Q: A leucine sits on a loop of the target, between an aspartate and a histidine, with a proline and an arginine just beyond. The target is an EfeO-type cupredoxin-like domain-containing protein, and the binder is a 70-residue minibinder.

Target: MIQKMLWIALAAIALLAGNALAQNSGTVTIALAARNSAFDRETITVPAGARVIIHFENRDRIPHNVSVYENGRAVKVIYYGRIINGLQDVQYEFTAPAQPGTHFFRCDLHPRGMIGDFVVE

Starting binder: MEKYIKAFKIMYNAISEDMSEEEAKKFLKYLSKKAQKYLKEQIAAGSNLTVNEFMEQLLKFFREFERANA

Folding the sequences together gives this model.
């Protein structure tokens, strides 16, 4: 009796552990554009730990980039996007933070005027 | 040399657009000193520095400036 109860309890624990390990952090693709030194969205939302692809289109004739920082102070970087010249596009690829939180993205060339929230859920 | 001067002007004008006059003067002094030293080092090393690589380095100097003045 006790030994059968122990085996049943161990199996239930193993099942719970298996469910916890079956995380689904797939790939998310975000379209982002710049025009008149403004992004076409104010918020990017991605799942925690996701592989993020930002397809960034620069519709201006001046250079822009997209970098992601831990917060608006722009001290701790999550990802530096390379500068692209006018009328070009690029795919930036990085792994999102593993923990949910609200972070920050900007064009580093327009650090006060081209900003947004990078939300990890 | 002229391509680097043009790149410097583009980057400085973009980044400083929203700075106060005092902050912009401080940033110009900082950035010009760091950029001149960097170009001198690249020339001495025989580097084949592209305009885009130079702009990326100027952006690194701006980030350093931000941290020092935060």
């Amino acid at each position: 009796m006790i030994q059968k109860m122990l085996w049943i309890a161990l199996a239930a624990i193993a099942l719970l552990a298996g469910n916890a390990l079956a995380q689904n952090s797939g790939t998310v693709t975000i379209a982002l554009a710049a025009r008149n030194s403004a992004f076409d969205r104010e918020t990017i939302t991605v799942p925690a730990g996701a592989r993020v692809i930002i397809h960034f289109e620069n519709r201006d004739r001046i250079p822009h980039n997209v970098s992601v920082y831990e917060n608006g102070r722009a001290v701790k970087v999550i990802y530096y996007g390379r500068i692209i010249n006018g009328l070009q596009d690029v795919q930036y690829e990085f792994t999102a933070p593993a923990q949910p939180g609200t972070h920050f993205f900007r064009c580093d060339l327009h650090p006060r005027g081209m900003i947004g929230d990078f939300v990890v859920e | 040399m002229e391509k680097y001067i043009k790149a410097f002007k583009i980057m400085y004008n973009a980044i400083s657009e929203d700075m106060s006059e005092e902050e912009a003067k401080k940033f110009l002094k900082y950035l010009s000193k760091k950029a001149q030293k960097y170009l001198k080092e690249q020339i001495a090393a025989g580097s084949n520095l592209t305009v885009n690589e130079f702009m990326e380095q100027l952006l690194k100097f701006f980030r350093e400036f931000e941290r020092a003045n935060a």

How do they meet?

A: Every structure and outcome here is computed, with no measured affinity behind it. The binder's first and third helices cover the target's L109 and I83, ringed by polar contacts. Each variant is compared with the baseline, the best design so far.

Q: Were the binder to carry N52D/M55I/R67K, how would it fare?

A: Likely far worse, with no reliable pose. In helix 3, N52 hydrogen-bonds to the target's N85, M55 rests on its I83, and R67 only grazes its V75. Aspartate cannot donate a hydrogen bond and isoleucine branches near the backbone, so either might disturb the fit.

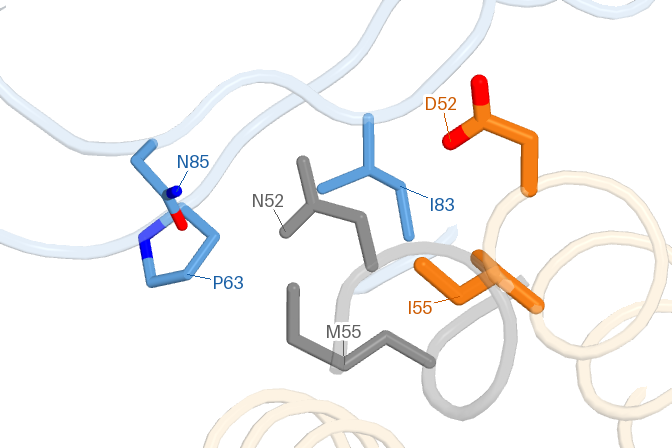
M55I and N52D near the target's P63, I83 and N85, with old side chains gray, new ones orange and target residues blue. Throughout, dashed lines are the polar contacts of just the one model drawn; the discussion ignores those that don't recur across predictions.

Q: Is the effect of I10F/F62Y on affinity positive, negative or null?

A: Predicted positive, and this becomes the baseline. In helix 1, I10 reaches only the target's P63, whereas F10 also covers its I62 and L109. Y62 keeps the old contact with the target's P111. The broader hydrophobic coverage plausibly outweighs the loss of two contacts, from M11 to the target's I83 and from A14 to its L109.

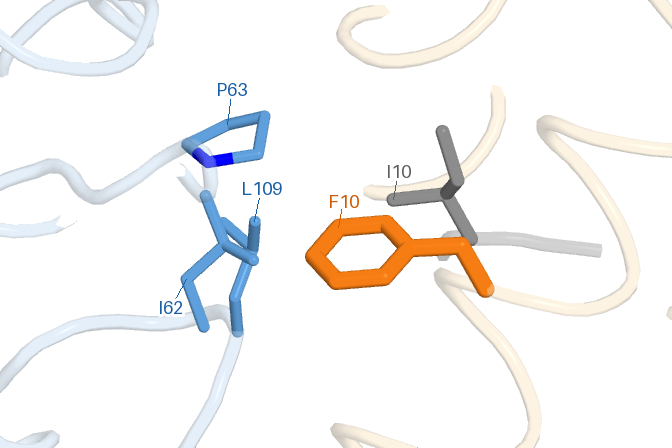
I10F beside the target's I62, P63 and L109.

Q: Is F10I/L31F/E53D favourable or unfavourable for binding?

A: Unfavourable, by prediction. Position 10 retreats to the target's P63 alone, though A14 regains its L109. Positions 31 and 53 make no lasting target contact before or after, which points to the lost ring without isolating it.

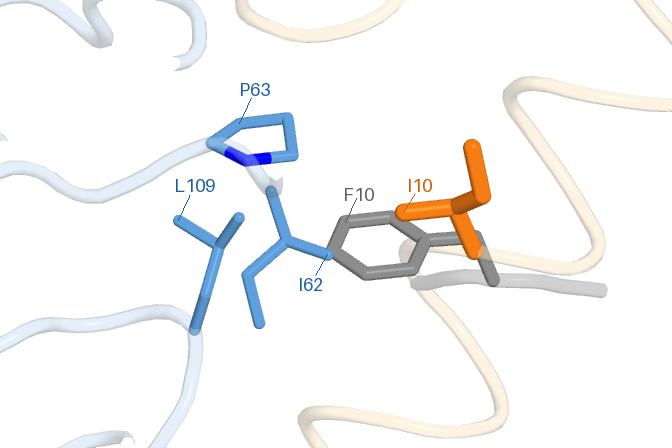
F10I beside the target's I62, P63 and L109.

Q: How would the binder fare with F10W/A14K/N52H?

A: Likely far worse, and no dependable complex emerges. Tryptophan may overfill the patch F10 covers, lysine puts a long charged chain where A14 meets the target's H110, and histidine may miss the bond to its N85.

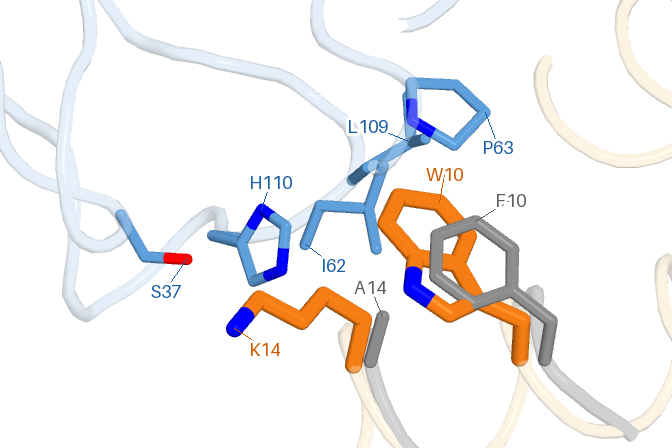
F10W and A14K, overlaid on the earlier pose, near the target's I62, P63, L109 and H110.

Q: What effect does I15V/E66K have on affinity?

A: A strongly negative one is predicted, with the pose uncertain. I15 bonds backbone to backbone with the target's L109 and leans on its L109 and P111, which valine may reach less well. E66K turns a salt bridge with the target's R106 into possible repulsion.

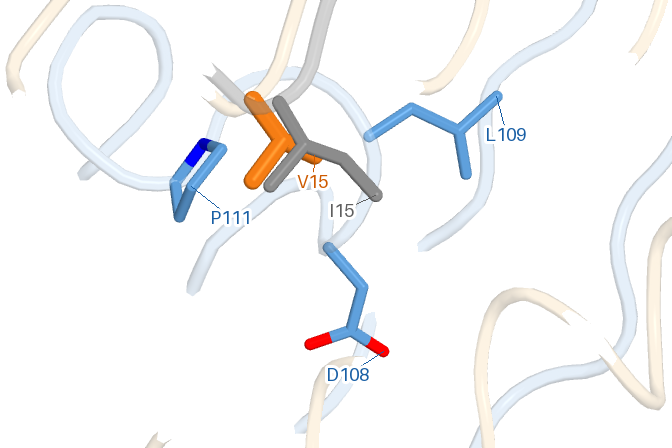
I15V, overlaid on the earlier pose, near the target's D108, L109 and P111.

Q: Is M19D/M55Y favourable?

A: It is predicted to be very unfavourable, leaving no trustworthy pose. M19, in the loop after helix 1, only brushes the target's R112. M55 now lies against the target's P63 and I83, where a rigid tyrosine ring may fit less easily than flexible methionine.

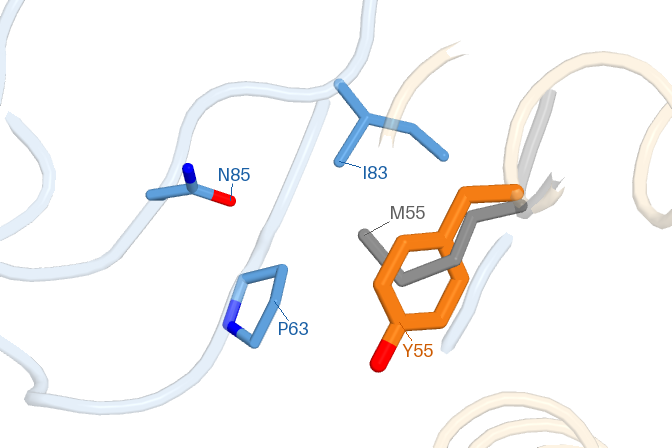
M55Y, overlaid on the earlier pose, near the target's P63, I83 and N85.

Q: Were the binder to carry A14E/M55S, how would it compare?

A: Likely far worse than the baseline. E14 gains a hydrogen bond to the target's H110, but S55 leaves its P63 and hardly reaches its I83. F10 loses the target's L109 and N52 its N85, while R67 settles on its V75. The new contacts apparently cannot repay the thinner hydrophobic centre.

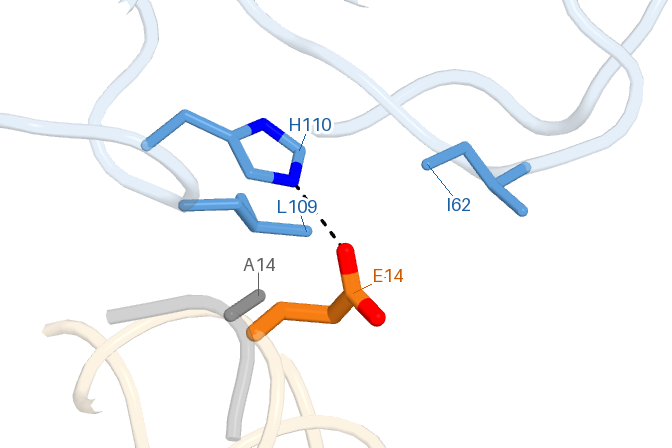
A14E beside the target's I62, L109 and H110.

Q: Is the effect of Y62H/E66S/R67I positive, negative or null?

A: Strongly negative in the prediction, with no firm placement. Histidine offers the target's P111 a smaller, more polar ring, and serine cannot form the salt bridge to its R106. Both look costlier than replacing the marginal R67.

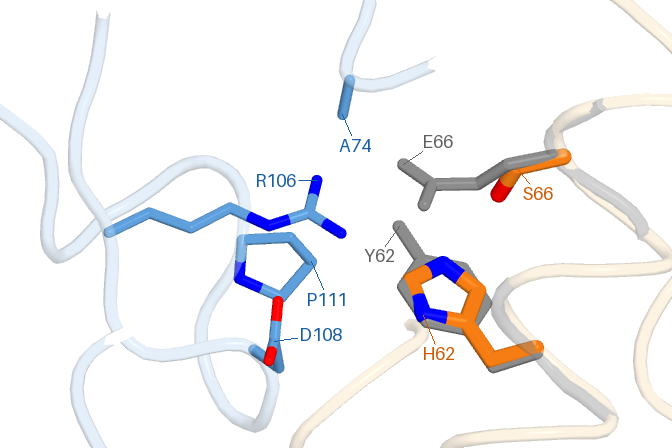
Y62H and E66S, overlaid on the earlier pose, near the target's A74, R106, D108 and P111.

Q: Does E56H/E66M/R67K favour binding?

A: It is expected to be very unfavourable, and the pose is unresolved. E56 lies against the target's I83 and hydrogen-bonds to its backbone, a geometry histidine may not reproduce. Methionine also removes the charge facing the target's R106.

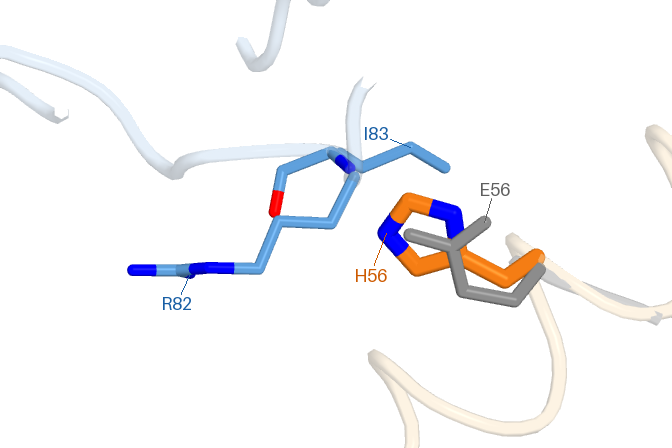
E56H, overlaid on the earlier pose, near the target's R82 and I83.

Q: How would M55L/E66M/A70W fare?

A: Likely far worse, without a credible pose. Leucine keeps position 55 hydrophobic but changes its shape, and tryptophan adds bulk where the terminal A70 skims the target's R73 and V75. The bridge to the target's R106 is again impossible, making position 66 a recurring suspect.

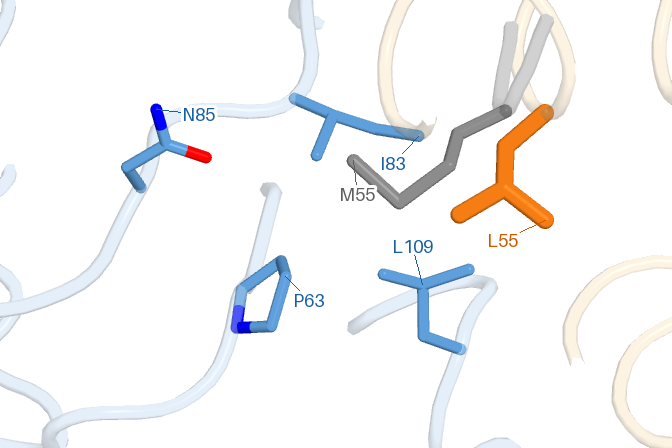
M55L near the target's P63, I83, N85 and L109.

Q: What is the effect of A14S/K33E/A35G on affinity?

A: Predicted positive, so all three carry forward. S14 sits against the target's H110 as alanine does, and positions 33 and 35, in helix 2, stay clear of the interface. The contacts do not explain the gain.

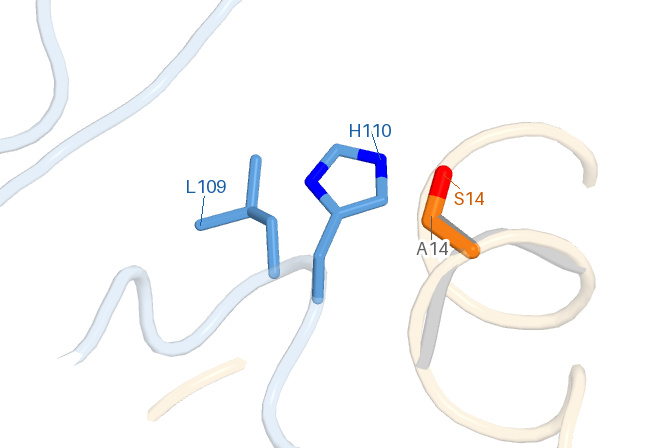
A14S beside the target's L109 and H110.

Q: Is E23W/E56L/L59F favourable or unfavourable?

A: Very unfavourable as modelled, with no convincing pose. Tryptophan cannot keep E23's salt bridge to the target's R112, nor leucine E56's bond to its I83 backbone. Phenylalanine may crowd the space L59 fills among the target's I83, D108 and L109.

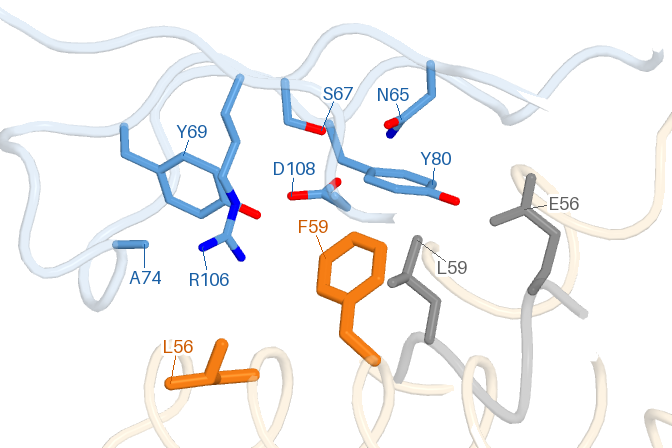
L59F and E56L, with target residues including Y80, R106 and D108.

Q: Were the binder to carry E17R, how would it fare?

A: Likely on par with the baseline, which stays. E17, in the loop, scarcely touches the target's H110, and R17 finds no lasting partner. Tolerating a charge reversal suggests this side chain contributes little.

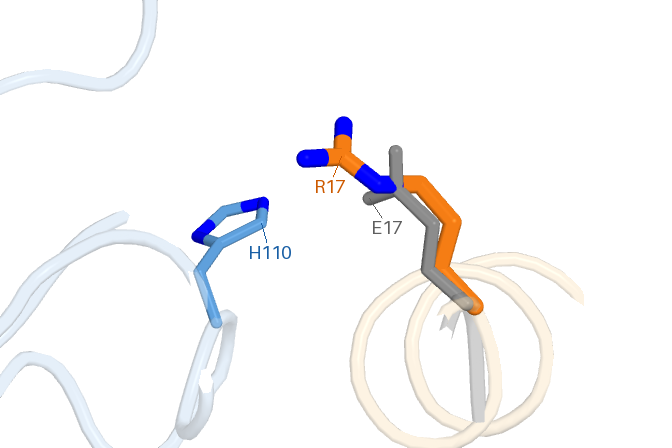
E17R near the target's H110.

Q: Is the effect of E17L/E23D/L59A positive, negative or null?

A: Predicted strongly negative. A59 keeps only the target's I83, and the shorter D23 loses the bridge to its R112. The binder shifts: L17 meets the target's I62, S14 and Y62 find new contacts, and F10 slips off the target's I62 and L109. Hollowing out the centre may be what unseats it.

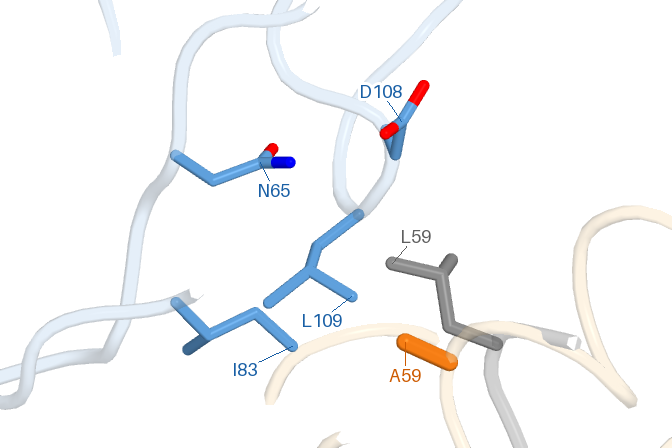
L59A near the target's N65, I83, D108 and L109.

Q: Is D18G favourable for binding?

A: Favourable, by prediction, and it joins the baseline. D18 lies against the target's R112 and bonds to it through the binder's backbone. G18 hardly touches that arginine, but the backbones of I15 and E17 now bond to it, and M19 rests against it. Glycine's flexibility probably lets the loop wrap around it.

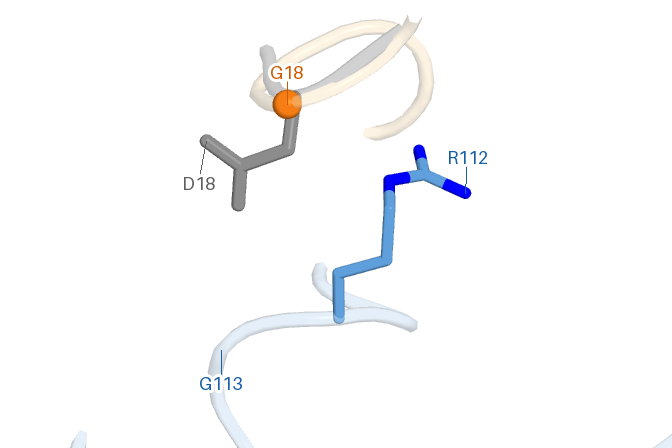
D18G beside the target's R112 and G113.

Q: How would the binder fare with E17I/R63N?

A: Likely far worse. R63 lies on the target's Y80 and pairs with its D108, while N63 instead meets its A74 and R106. Position 17 loses its backbone bond to the target's R112. The pose moves, and despite some new contacts, including an E23 bridge to that arginine, helix 1 loses contacts with the target's I62, L109 and H110. Asparagine probably lacks the reach and charge needed.

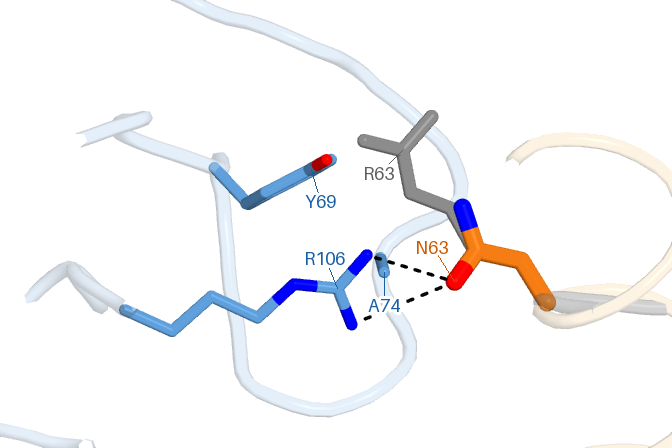
R63N near the target's Y69, A74 and R106, with the old binder overlaid on the new pose.

Q: What effect does E56R have on affinity?

A: A strongly negative one is computed. R56 barely reaches the target's I83, losing both the packing and the bond to its backbone. Arginine cannot accept that bond as glutamate can, and the target's nearby R82 may repel it.

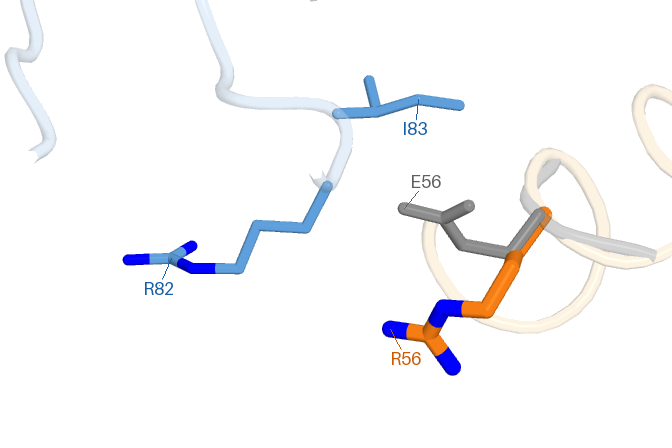
E56R beside the target's R82 and I83.

Q: Does N52K/E66V favour binding?

A: It is predicted to be very unfavourable. K52 gives up the bond to the target's N85, touches its I83 and brings positive charge close to its R82. V66 trades the bridge to the target's R106 for glancing contact with its R73 and V75, and E17 loses its bond to R112. Both mutations appear to worsen the charge match.

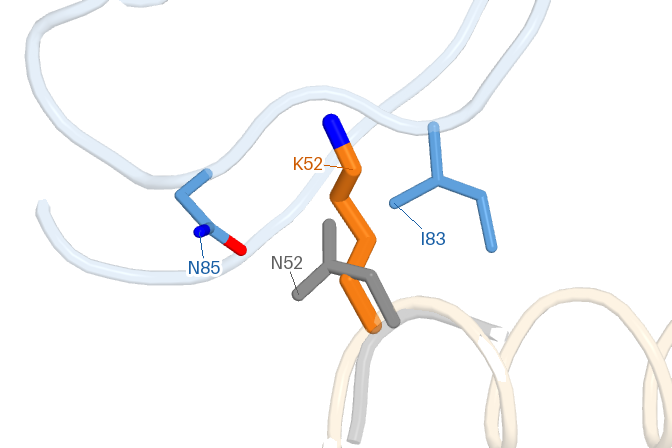
N52K beside the target's I83 and N85.

Q: Were the binder to carry G18D/K29E/E56Q, how would it compare?

A: Likely worse. D18 regains its hold on the target's R112, but the bonds from I15 and E17 disappear, as does S14's contact with the target's H110. Q56 keeps the bond to the target's I83 and adds contact with its R82, while position 29 stays away from the target. M11, N52 and R63 gain contacts too, so undoing the loop arrangement seems the likeliest cost.

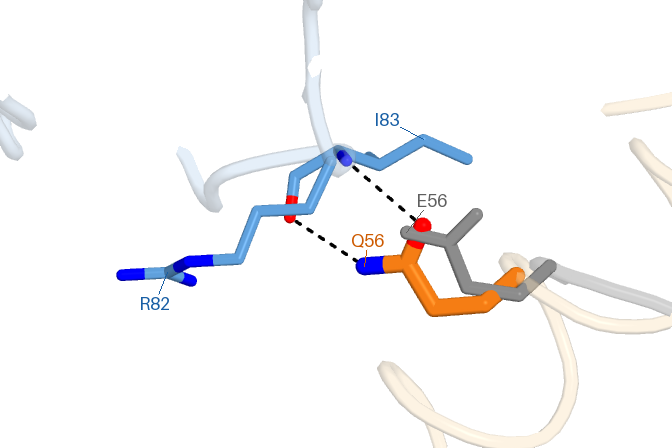
E56Q beside the target's R82 and I83.

Q: Which design comes out best overall?

A: The one carrying I10F/A14S/D18G/K33E/A35G/F62Y, predicted to bind far better than the start, with a confidently modelled interface.

Final binder: MEKYIKAFKFMYNSISEGMSEEEAKKFLKYLSEKGQKYLKEQIAAGSNLTVNEFMEQLLKFYREFERANA

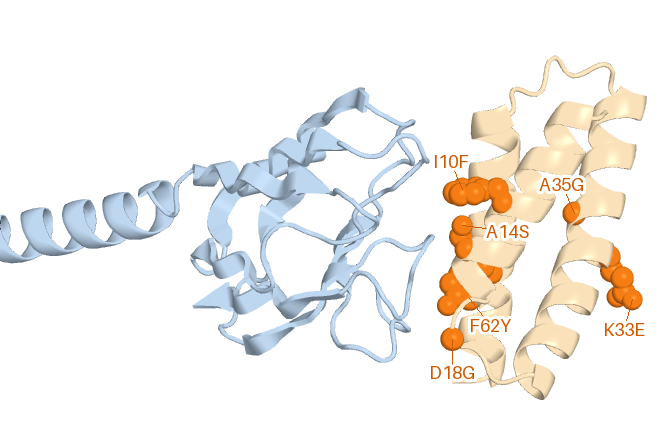
The final complex, with the target pale blue, the binder pale orange and the changed side chains as orange spheres.

Q: What does this target want from a binder?

A: The predictions favour a closely fitted hydrophobic centre: F10 over the target's I62, P63 and L109, M11 and I15 on its L109, M55 and L59 on its I83, and an aromatic residue at 62 on its P111. They favour a small residue at 14 beside the target's H110, and glycine at 18 so the loop backbone can engage its R112.

Along helix 3, they favour N52 for the target's N85, a hydrogen-bond acceptor such as E56 for its I83 backbone, R63 for its Y80 and D108, and E66 for its R106. They argue against positive charge near the target's R82, removing the acid at 66, and resizing 55 or 59. Only D18G, E56R and E17R are tested alone, so the other preferences are inferred from grouped mutations and contacts.